# Designing a minibinder for a ribbon-helix-helix protein

An arginine projects from one of the two helices that form this binding site, its charged tip set beside a strip of leucines and valines. The target is a predicted DNA-binding protein with a ribbon-helix-helix domain, from Ligilactobacillus agilis. Everything said here about structure and binding comes from computational prediction rather than measurement.

Target sequence: MVKLTRKLITITEQQNQHLNTLSAQTGMPVTEIIRRMIDNSNEVNFKQIVGSNDAKLAEYKKVKASLKYYIYLLNRATNSISQIEKRVSSDSKLDYETLNVLNLIKQQLSDLRGDVDEYCKSNTNK

Starting binder: MKKKKKKKKIKKLLKKLLKILEDSVDELINILKNGKNDDKKEIKRIASRIKIYAKKIKKAMQQ

Predicted complex (target, then binder):
């Protein structure tokens, strides 16, 4: 069972109208649309989300070099692998979603490996 | 042992462990892509290795 929590956010009227339009076009509740947007907000598209502002990109890189971020991604990766292991054990059929998840994990690990120097620099003062 | 030398050791260890982890995930992708789902034993072995190395990385980062 997936535990749900609440977070209060404020959005623009234009953003609200956009969500309502997507909901009407897909038949999907707005809350599910937002959950899928969050789930698809990965390392690959994060630069697109924050834009090309150098200050925002520098802050993103600093977050990526933090201990909390590394632990978060490693936990997410191992949880995904456990789910894949269960699916393989109980279902012999390969599904497309499984490969997409694995490719995302591979990319995230490659990014973490590239960020090790920055991680070590950011944690010298602790 | 000096702080600089300990940090250099941790850096080398993290790079090595992350490479092993990435390669293991890639190995799993290749097995699944080739449609050999009847290799369930090998898939479980690779999954176990991924979990072990992720734990080692978390431990190394907390030193």
């Amino acid at each position: 069972m997936v535990k749900l929590t609440r977070k209060l956010i404020t959005i623009t009227e234009q953003q609200n109208q956009h969500l309502n339009t997507l909901s009407a076009q897909t038949g999907m509740p707005v809350t599910e649309i937002i959950r899928r947007m969050i789930d698809n907000s990965n390392e690959v598209n994060f630069k697109q989300i924050v834009g090309s502002n150098d200050a925002k990109l520098a802050e993103y890189k600093k977050v990526k070099a933090s201990l909390k971020y590394y632990i978060y991604l490693l936990n997410r990766a191992t949880n995904s692998i456990s789910q894949i292991e269960k699916r393989v054990s109980s279902d012999s059929k390969l599904d497309y979603e499984t490969l997409n998840v694995l490719n995302l994990i591979k990319q995230q690990l490659s990014d973490l490996r590239g960020d090790v120097d920055e991680y070590c620099k950011s944690n010298t003062n602790k | 042992m000096k702080k600089k030398k300990k940090k250099k050791k941790i850096k080398k260890l993290l790079k090595k462990l992350l490479k092993i982890l990435e390669d293991s995930v890639d190995e799993l992708i290749n097995i699944l892509k080739n449609g050999k789902n009847d290799d369930k034993k090998e898939i479980k072995r690779i999954a176990s290795r991924i979990k072990i190395y992720a734990k080692k990385i978390k431990k190394a980062m907390q030193q």

The 63-residue binder had two helices joined by a loop. Helix 1 ran along the target's Leu99 to Cys120, passing that arginine, Arg113, while helix 2 followed the target's Leu67 to Ser89. All edits were made to the binder. Each mutant was built from and compared with the reference, the best design up to that point.

## 1. Lys7Ala/Lys11Ala/Met61Val/Gln62Val

This mutant was predicted to bind more weakly than the starting design. In helix 1, Ala11 gave up the lysine's salt bridge to target Asp117, and Ala7 remained peripheral. At the end of helix 2, Val61 kept target Leu67 and gained Ile71 but lost Tyr70 and Tyr119, while Val62 made no lasting contact. The combined loss of reach may explain the result.

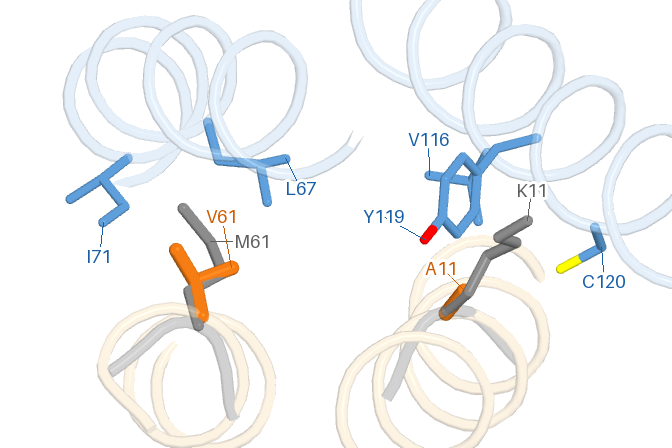
Met61Val and Lys11Ala near target Leu67, Ile71 and Tyr119, with the old binder laid onto the new pose; old side chains are gray, new ones orange and target residues blue. Each close-up shows one of several predicted models, with close polar atoms joined by dashes; a bond that most other predictions lack is treated as absent in the text.

## 2. Lys8Leu/Lys15Tyr

These helix 1 edits were predicted to weaken binding. Leu8 found a new contact with target Cys120, and Tyr15 traded a salt bridge with target Asp117 for packing there and a hydrogen bond to Arg113. Meanwhile, binder Leu14, Val25 and Lys58 lost nonpolar contacts. Those distant losses may have outweighed the local gains, but neither edit could be blamed individually.

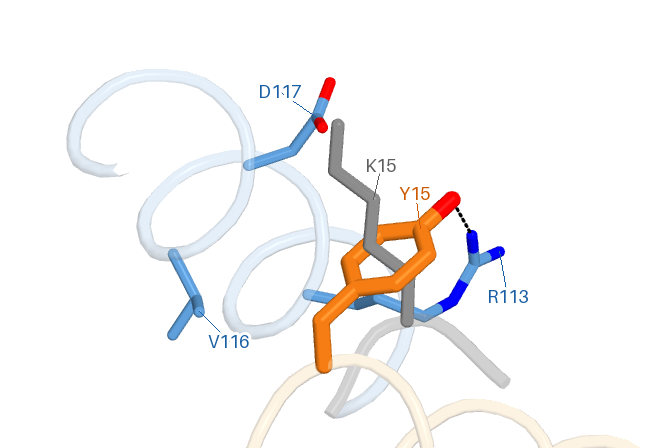
Lys15Tyr beside target Arg113, Val116 and Asp117.

## 3. Lys15Pro/Ile43Leu/Lys51His/Ile57Phe

The mutant underperformed severely in silico, with no reliable binding arrangement. Proline lacks the backbone NH needed for helical hydrogen bonding, so it may have distorted helix 1. In helix 2, histidine was unlikely to reproduce Lys51's salt bridge to target Glu85, and the isoleucines against target Val88 and Leu74 were both reshaped.

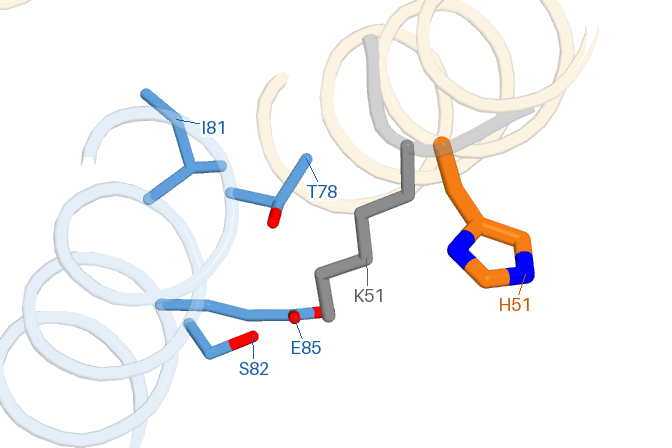
Lys51His near target Ser82 and Glu85, with the mutant laid onto the earlier design's pose.

## 4. Lys40Gly/Lys44Gln

This pair was predicted to be highly damaging, and the complex could not be modelled with confidence. Early in helix 2, Lys40 had rested on target Val88, while Lys44 had lain against Glu85 and hydrogen-bonded to Ser89. Glycine removes a side chain and favors helices poorly, so this end of the helix may have loosened.

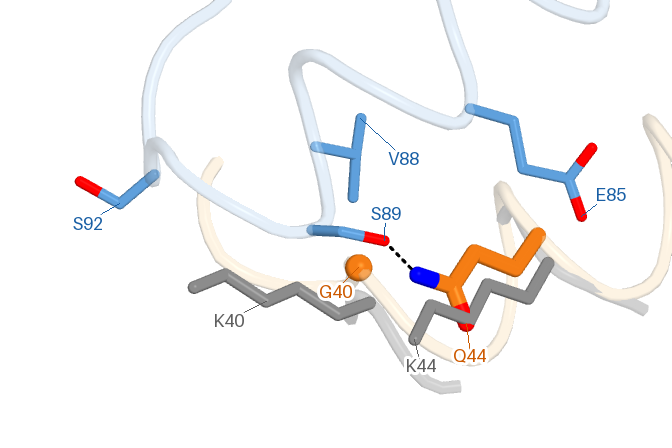
Lys44Gln and Lys40Gly near target Glu85, Val88 and Ser89.

## 5. Glu22Tyr/Ala47Trp/Lys51His/Met61Tyr

Much weaker binding was predicted, and the binder's placement became uncertain. The edits removed the charged partners of target Arg113 and Glu85, one from each binder helix. They also put large rings where Ala47 had met target Glu85 and Met61 had fitted among Leu67, Tyr70 and Tyr119. Crowding was a plausible cause.

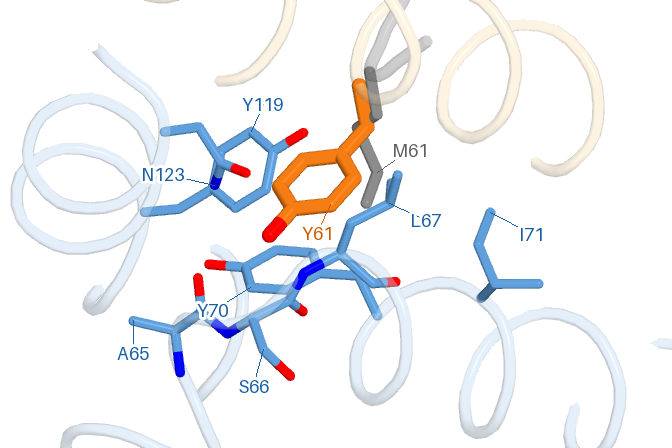
Met61Tyr near target Leu67, Tyr70 and Tyr119, with the mutant laid onto the earlier design's pose.

## 6. Leu18Arg/Glu22Lys

The mutant was predicted to bind far more weakly, and no dependable pose emerged. In the middle of helix 1, Leu18 had packed against target Leu112 and Arg113, and Glu22 had paired with that arginine. Two new positive charges probably repelled it, while also costing the leucine's nonpolar fit.

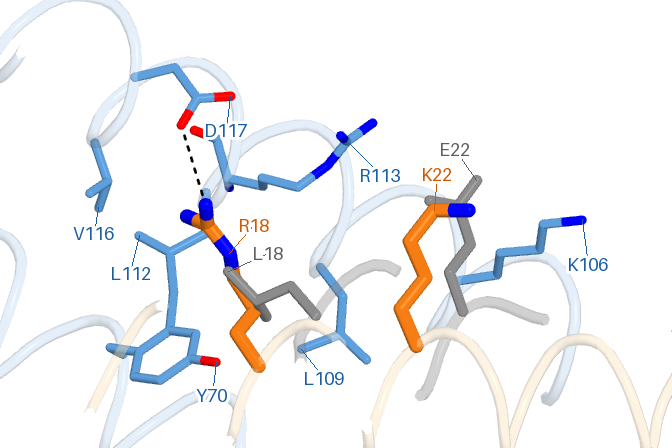
Leu18Arg and Glu22Lys near target Leu112 and Arg113.

## 7. Ile29Ser/Met61Leu

These edits together were predicted to be very damaging, leaving the binding mode unresolved. Ile29, late in helix 1, had covered target Leu102, Asn103 and Lys106, and Met61 had reached target Tyr119 from helix 2. Shortening both may have been too much for this reference, though neither position was shown to be essential.

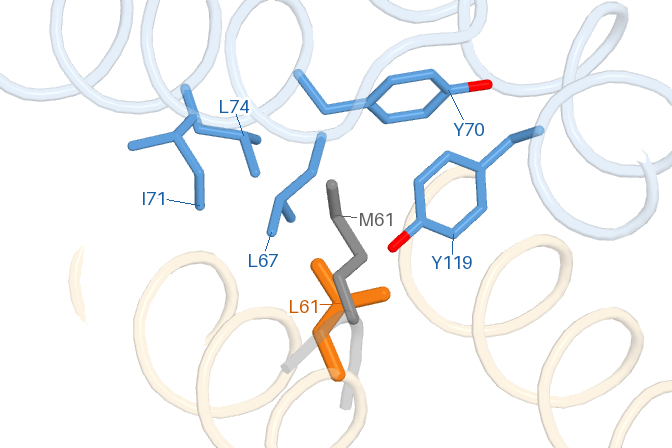
Met61Leu near target Leu67, Tyr70 and Tyr119, with the mutant laid onto the earlier design's pose.

## 8. Leu28Val/Ile43Leu/Ala54Gln/Lys58Arg

This combination underperformed by a wide margin in silico and gave no trustworthy complex. Valine shortened the helix 1 side chain facing target Leu102. Along helix 2, the edits reshaped the contact with target Val88, placed a polar amide near Leu74, and replaced the lysine hydrogen-bonded to Asn75. Their separate effects could not be distinguished.

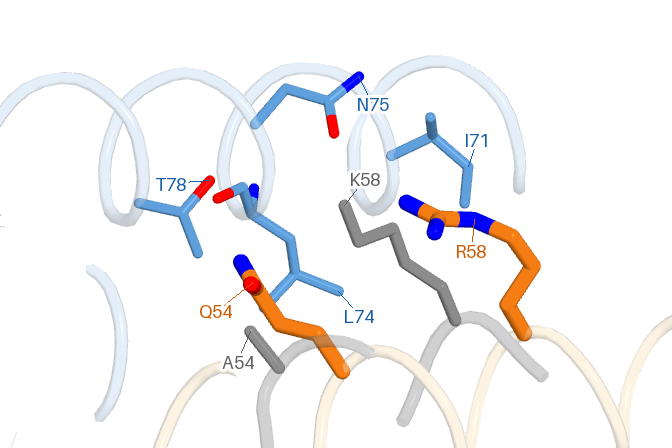
Lys58Arg and Ala54Gln near target Leu74, Asn75 and Thr78, with the mutant laid onto the earlier design's pose.

## 9. Lys33Ala/Met61Ala

The double alanine mutant was predicted to weaken binding sharply and could not be placed reliably. Lys33, at the end of helix 1, had leaned on target Leu99, and Met61 had covered target Leu67 and Tyr70. Both extremities of the interface probably lost packing, since even lysine offers a nonpolar stem.

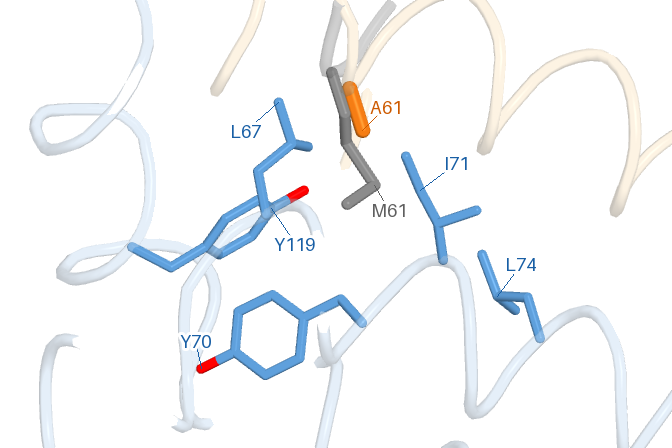
Met61Ala near target Leu67, Tyr70 and Tyr119.

## 10. Leu32Ile/Ala54Leu

This mutant was predicted to bind more tightly, and it became the reference. Near the end of helix 1, Ile32 kept target Leu94 and added Leu99. In helix 2, Ala54 had only grazed the target, whereas Leu54 settled against Leu74, Ala77 and Thr78, apparently filling spare room. Binder Asn37 also gained a hydrogen bond to the backbone of target Leu94. The credit belonged to the pair, as neither edit was tested alone.

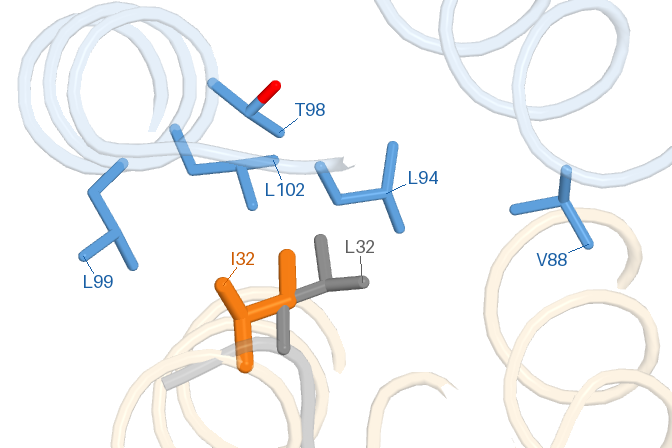
Leu32Ile among target Leu94, Leu99 and Leu102.

## 11. Lys15His/Val25Tyr/Ile57Tyr/Met61Tyr

These four edits were predicted to be strongly damaging. Tyr25 reached from helix 1 across both target helices, touching Ile81, Ile105 and Leu109 and hydrogen-bonding to the backbone of Ala77. In helix 2, Tyr57 gained target Leu112 as Tyr61 lost it. His15 made no salt bridge to target Asp117, and binder Asn37 lost its hydrogen bond. The rings may have pushed the helices out of their snug fit, despite adding contacts.

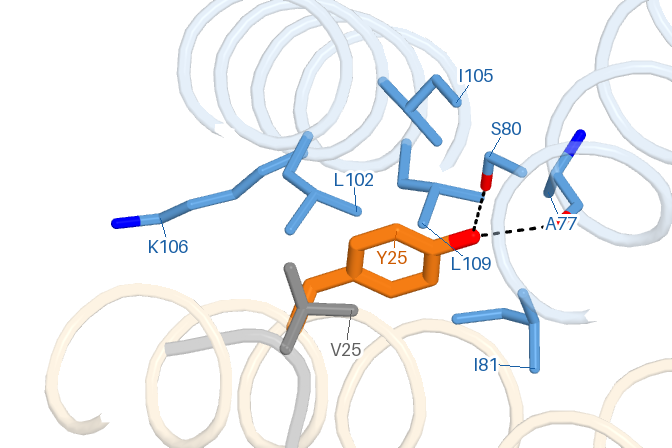
Val25Tyr among target Ala77, Ile81, Ile105 and Leu109.

## 12. Lys11Met/Lys15Tyr/Glu22Ile/Lys44Leu

The mutant outperformed the reference in silico and replaced it, carrying all four edits forward. In helix 1, Met11 packed on target Val116 and Tyr119, Tyr15 lay across Arg113, Val116 and Asp117, and Ile22 spanned Lys106, Leu109, Ser110 and Arg113. In helix 2, Leu44 traded a hydrogen bond to target Ser89 for packing on Glu85 and Val88.

The salt bridges to target Arg113 and Asp117 were gone. Exposed ion pairs often contribute little, so covering the stems of these residues may have been worth more. Tyr15 had also appeared in mutant 2, suggesting that its value depended on context.

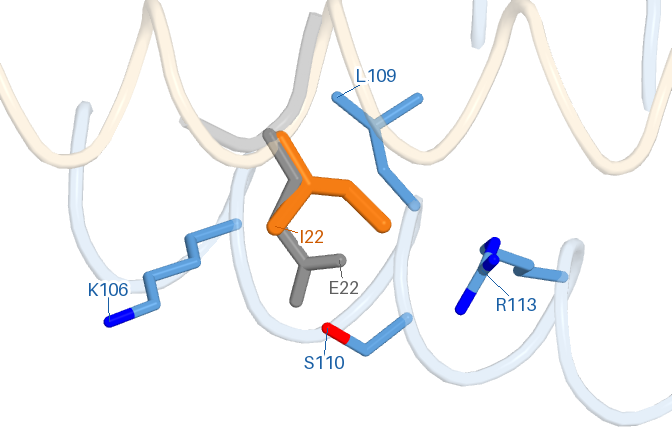
Glu22Ile against target Lys106, Leu109, Ser110 and Arg113.

## 13. Lys7Arg/Ile29Ser

Both helix 1 edits were predicted to be tolerated, with little net change, and were not kept. Arg7 packed on target Tyr119 as lysine had. Ser29 only brushed the surface isoleucine had covered, but binder Val25 regained target Leu102. Compared with mutant 7, the improved interface may have had more capacity to absorb the loss, although the accompanying edit also differed.

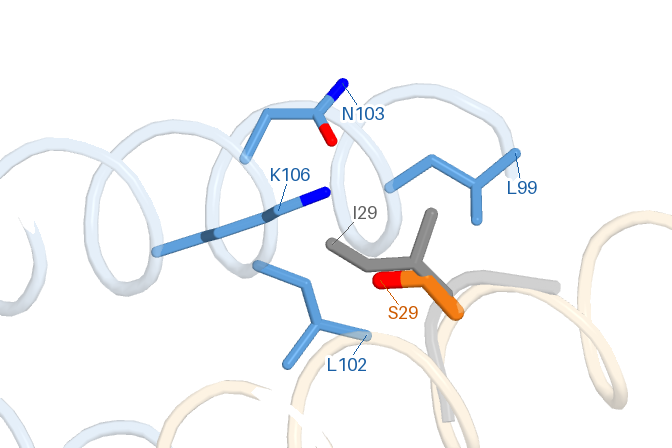
Ile29Ser near target Leu99, Leu102, Asn103 and Lys106.

## 14. Lys8Leu/Leu28Trp/Ile32Met/Lys51Tyr

A large loss of binding strength was predicted. Helix 1 gained contacts: Leu8 with target Cys120 and Asn123, Trp28 with Ile81 and Ile84, and Met32 with Thr98. In helix 2, however, Tyr51 touched only target Thr78, giving up the hydrogen bond to Ser82 and the salt bridge to Glu85. That loss, perhaps with crowding by tryptophan, was a likely cause.

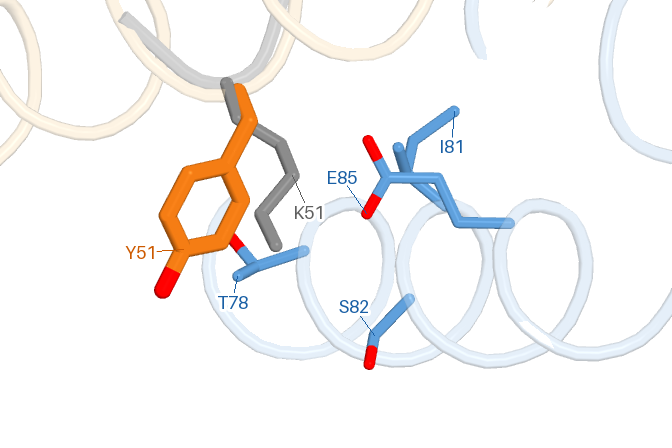
Lys51Tyr near target Thr78, Ile81, Ser82 and Glu85.

## 15. Ile29Leu/Leu44Arg/Lys58Trp/Met61Leu

This mutant was predicted to bind more weakly. Leu29 preserved its helix 1 contacts and added target Leu99, but helix 2 lost ground. Arg44 only skimmed target Glu85 and Val88, Trp58 lost the hydrogen bond to Asn75 and most of its packing, and Leu61 retained only Leu67. A looser helix 2 was the probable explanation.

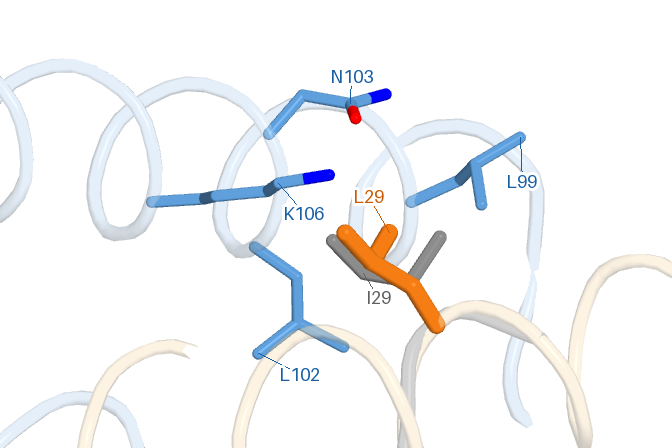
Ile29Leu against target Leu99, Leu102, Asn103 and Lys106.

## 16. Ile22Met/Leu28Gln/Leu44Tyr/Ala47Val

The edits were predicted to weaken binding greatly. In helix 1, Met22 lost target Lys106, and Gln28 set a polar group against Leu102. In helix 2, Tyr44 gained hydrogen bonds to target Ser89 and Val47 stayed on Glu85, while binder Lys51 lost its bond to Ser82. Partly burying an amide may have been costly, but the contacts did not fully explain so large a decline.

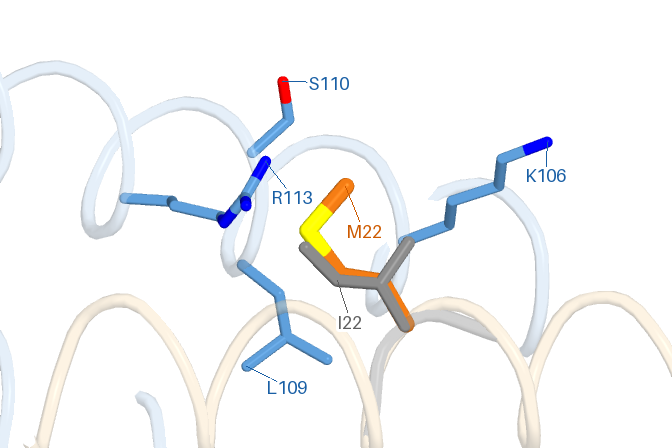
Ile22Met near target Lys106, Leu109, Ser110 and Arg113.

## 17. Lys19Gly/Met61Leu

Predicted binding was essentially unchanged, so the reference stayed. Gly19, in helix 1, nearly lost touch with target Arg113, and Leu61 kept target Leu67 and Ile71 while losing Tyr70. Both lost contacts appeared dispensable here, which suggested that Leu61 was not the sole cause of the decline in mutant 15.

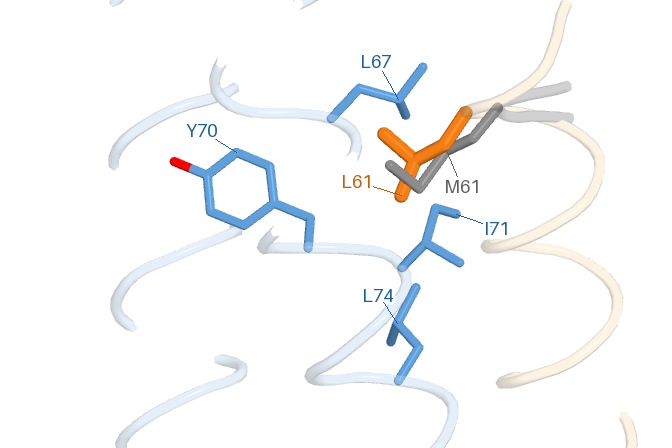
Met61Leu near target Leu67, Tyr70, Ile71 and Leu74.

## 18. Ile50Gln/Lys51Glu

These helix 2 edits underperformed in silico. Gln50 still met target Ile81, though with a polar side chain. Glu51 lost the hydrogen bond to target Ser82 and put a negative charge beside Glu85, probably turning attraction into repulsion.

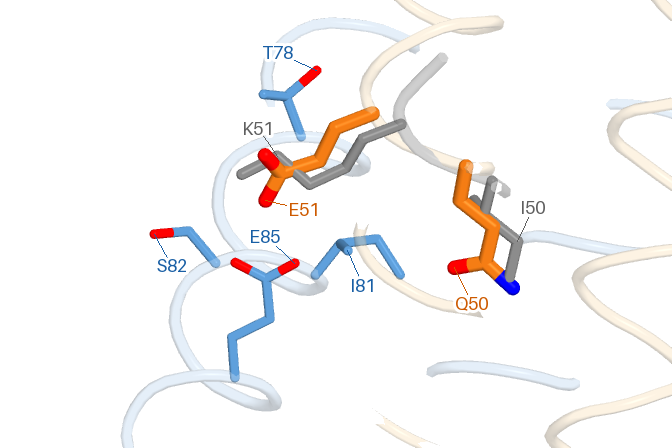
Lys51Glu and Ile50Gln near target Ile81, Ser82 and Glu85.

## What the target wants from a binder

Mutant 12 was the best design, with a confidently modelled interface and much tighter predicted binding than the start. It combined Leu32Ile/Ala54Leu with Lys11Met/Lys15Tyr/Glu22Ile/Lys44Leu.

Final binder: MKKKKKKKKIMKLLYKLLKILIDSVDELINIIKNGKNDDKKEILRIASRIKIYLKKIKKAMQQ

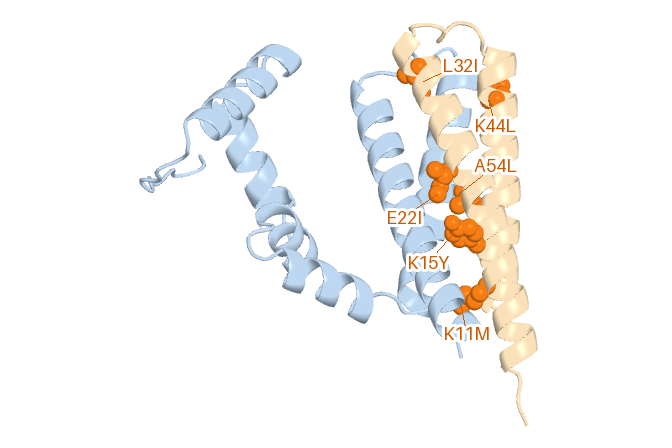
The final complex, with the target pale blue, the binder pale orange and side chains that differ from the start as orange spheres.

The predictions favored mostly medium-sized nonpolar side chains. On binder helix 1, Met11, Leu18, Ile22, Val25, Leu28 and Ile32 covered the target from Tyr119 back to Leu94, with Tyr15 lying over Arg113. On helix 2, Leu44, Ile50, Leu54, Ile57 and Met61 tracked the target from Val88 to Leu67.

The favored polar contacts were binder Lys51 with target Ser82 and Glu85, Lys58 with Asn75, Asp26 with Lys106, and Asn37 with the Leu94 backbone. Every mutant replacing Lys51 or Lys58 underperformed, though each carried other edits. Binder positions 7, 19, 29 and 61 accepted some change once the interface had improved.

The predictions argued against added positive charge at binder positions 18 and 22, negative charge at 51, proline or glycine at helical contacts such as 15 and 40, and large rings at 25, 28, 47, 57 or 61. These edits were all tested in combination, so the case against any single one remains an inference.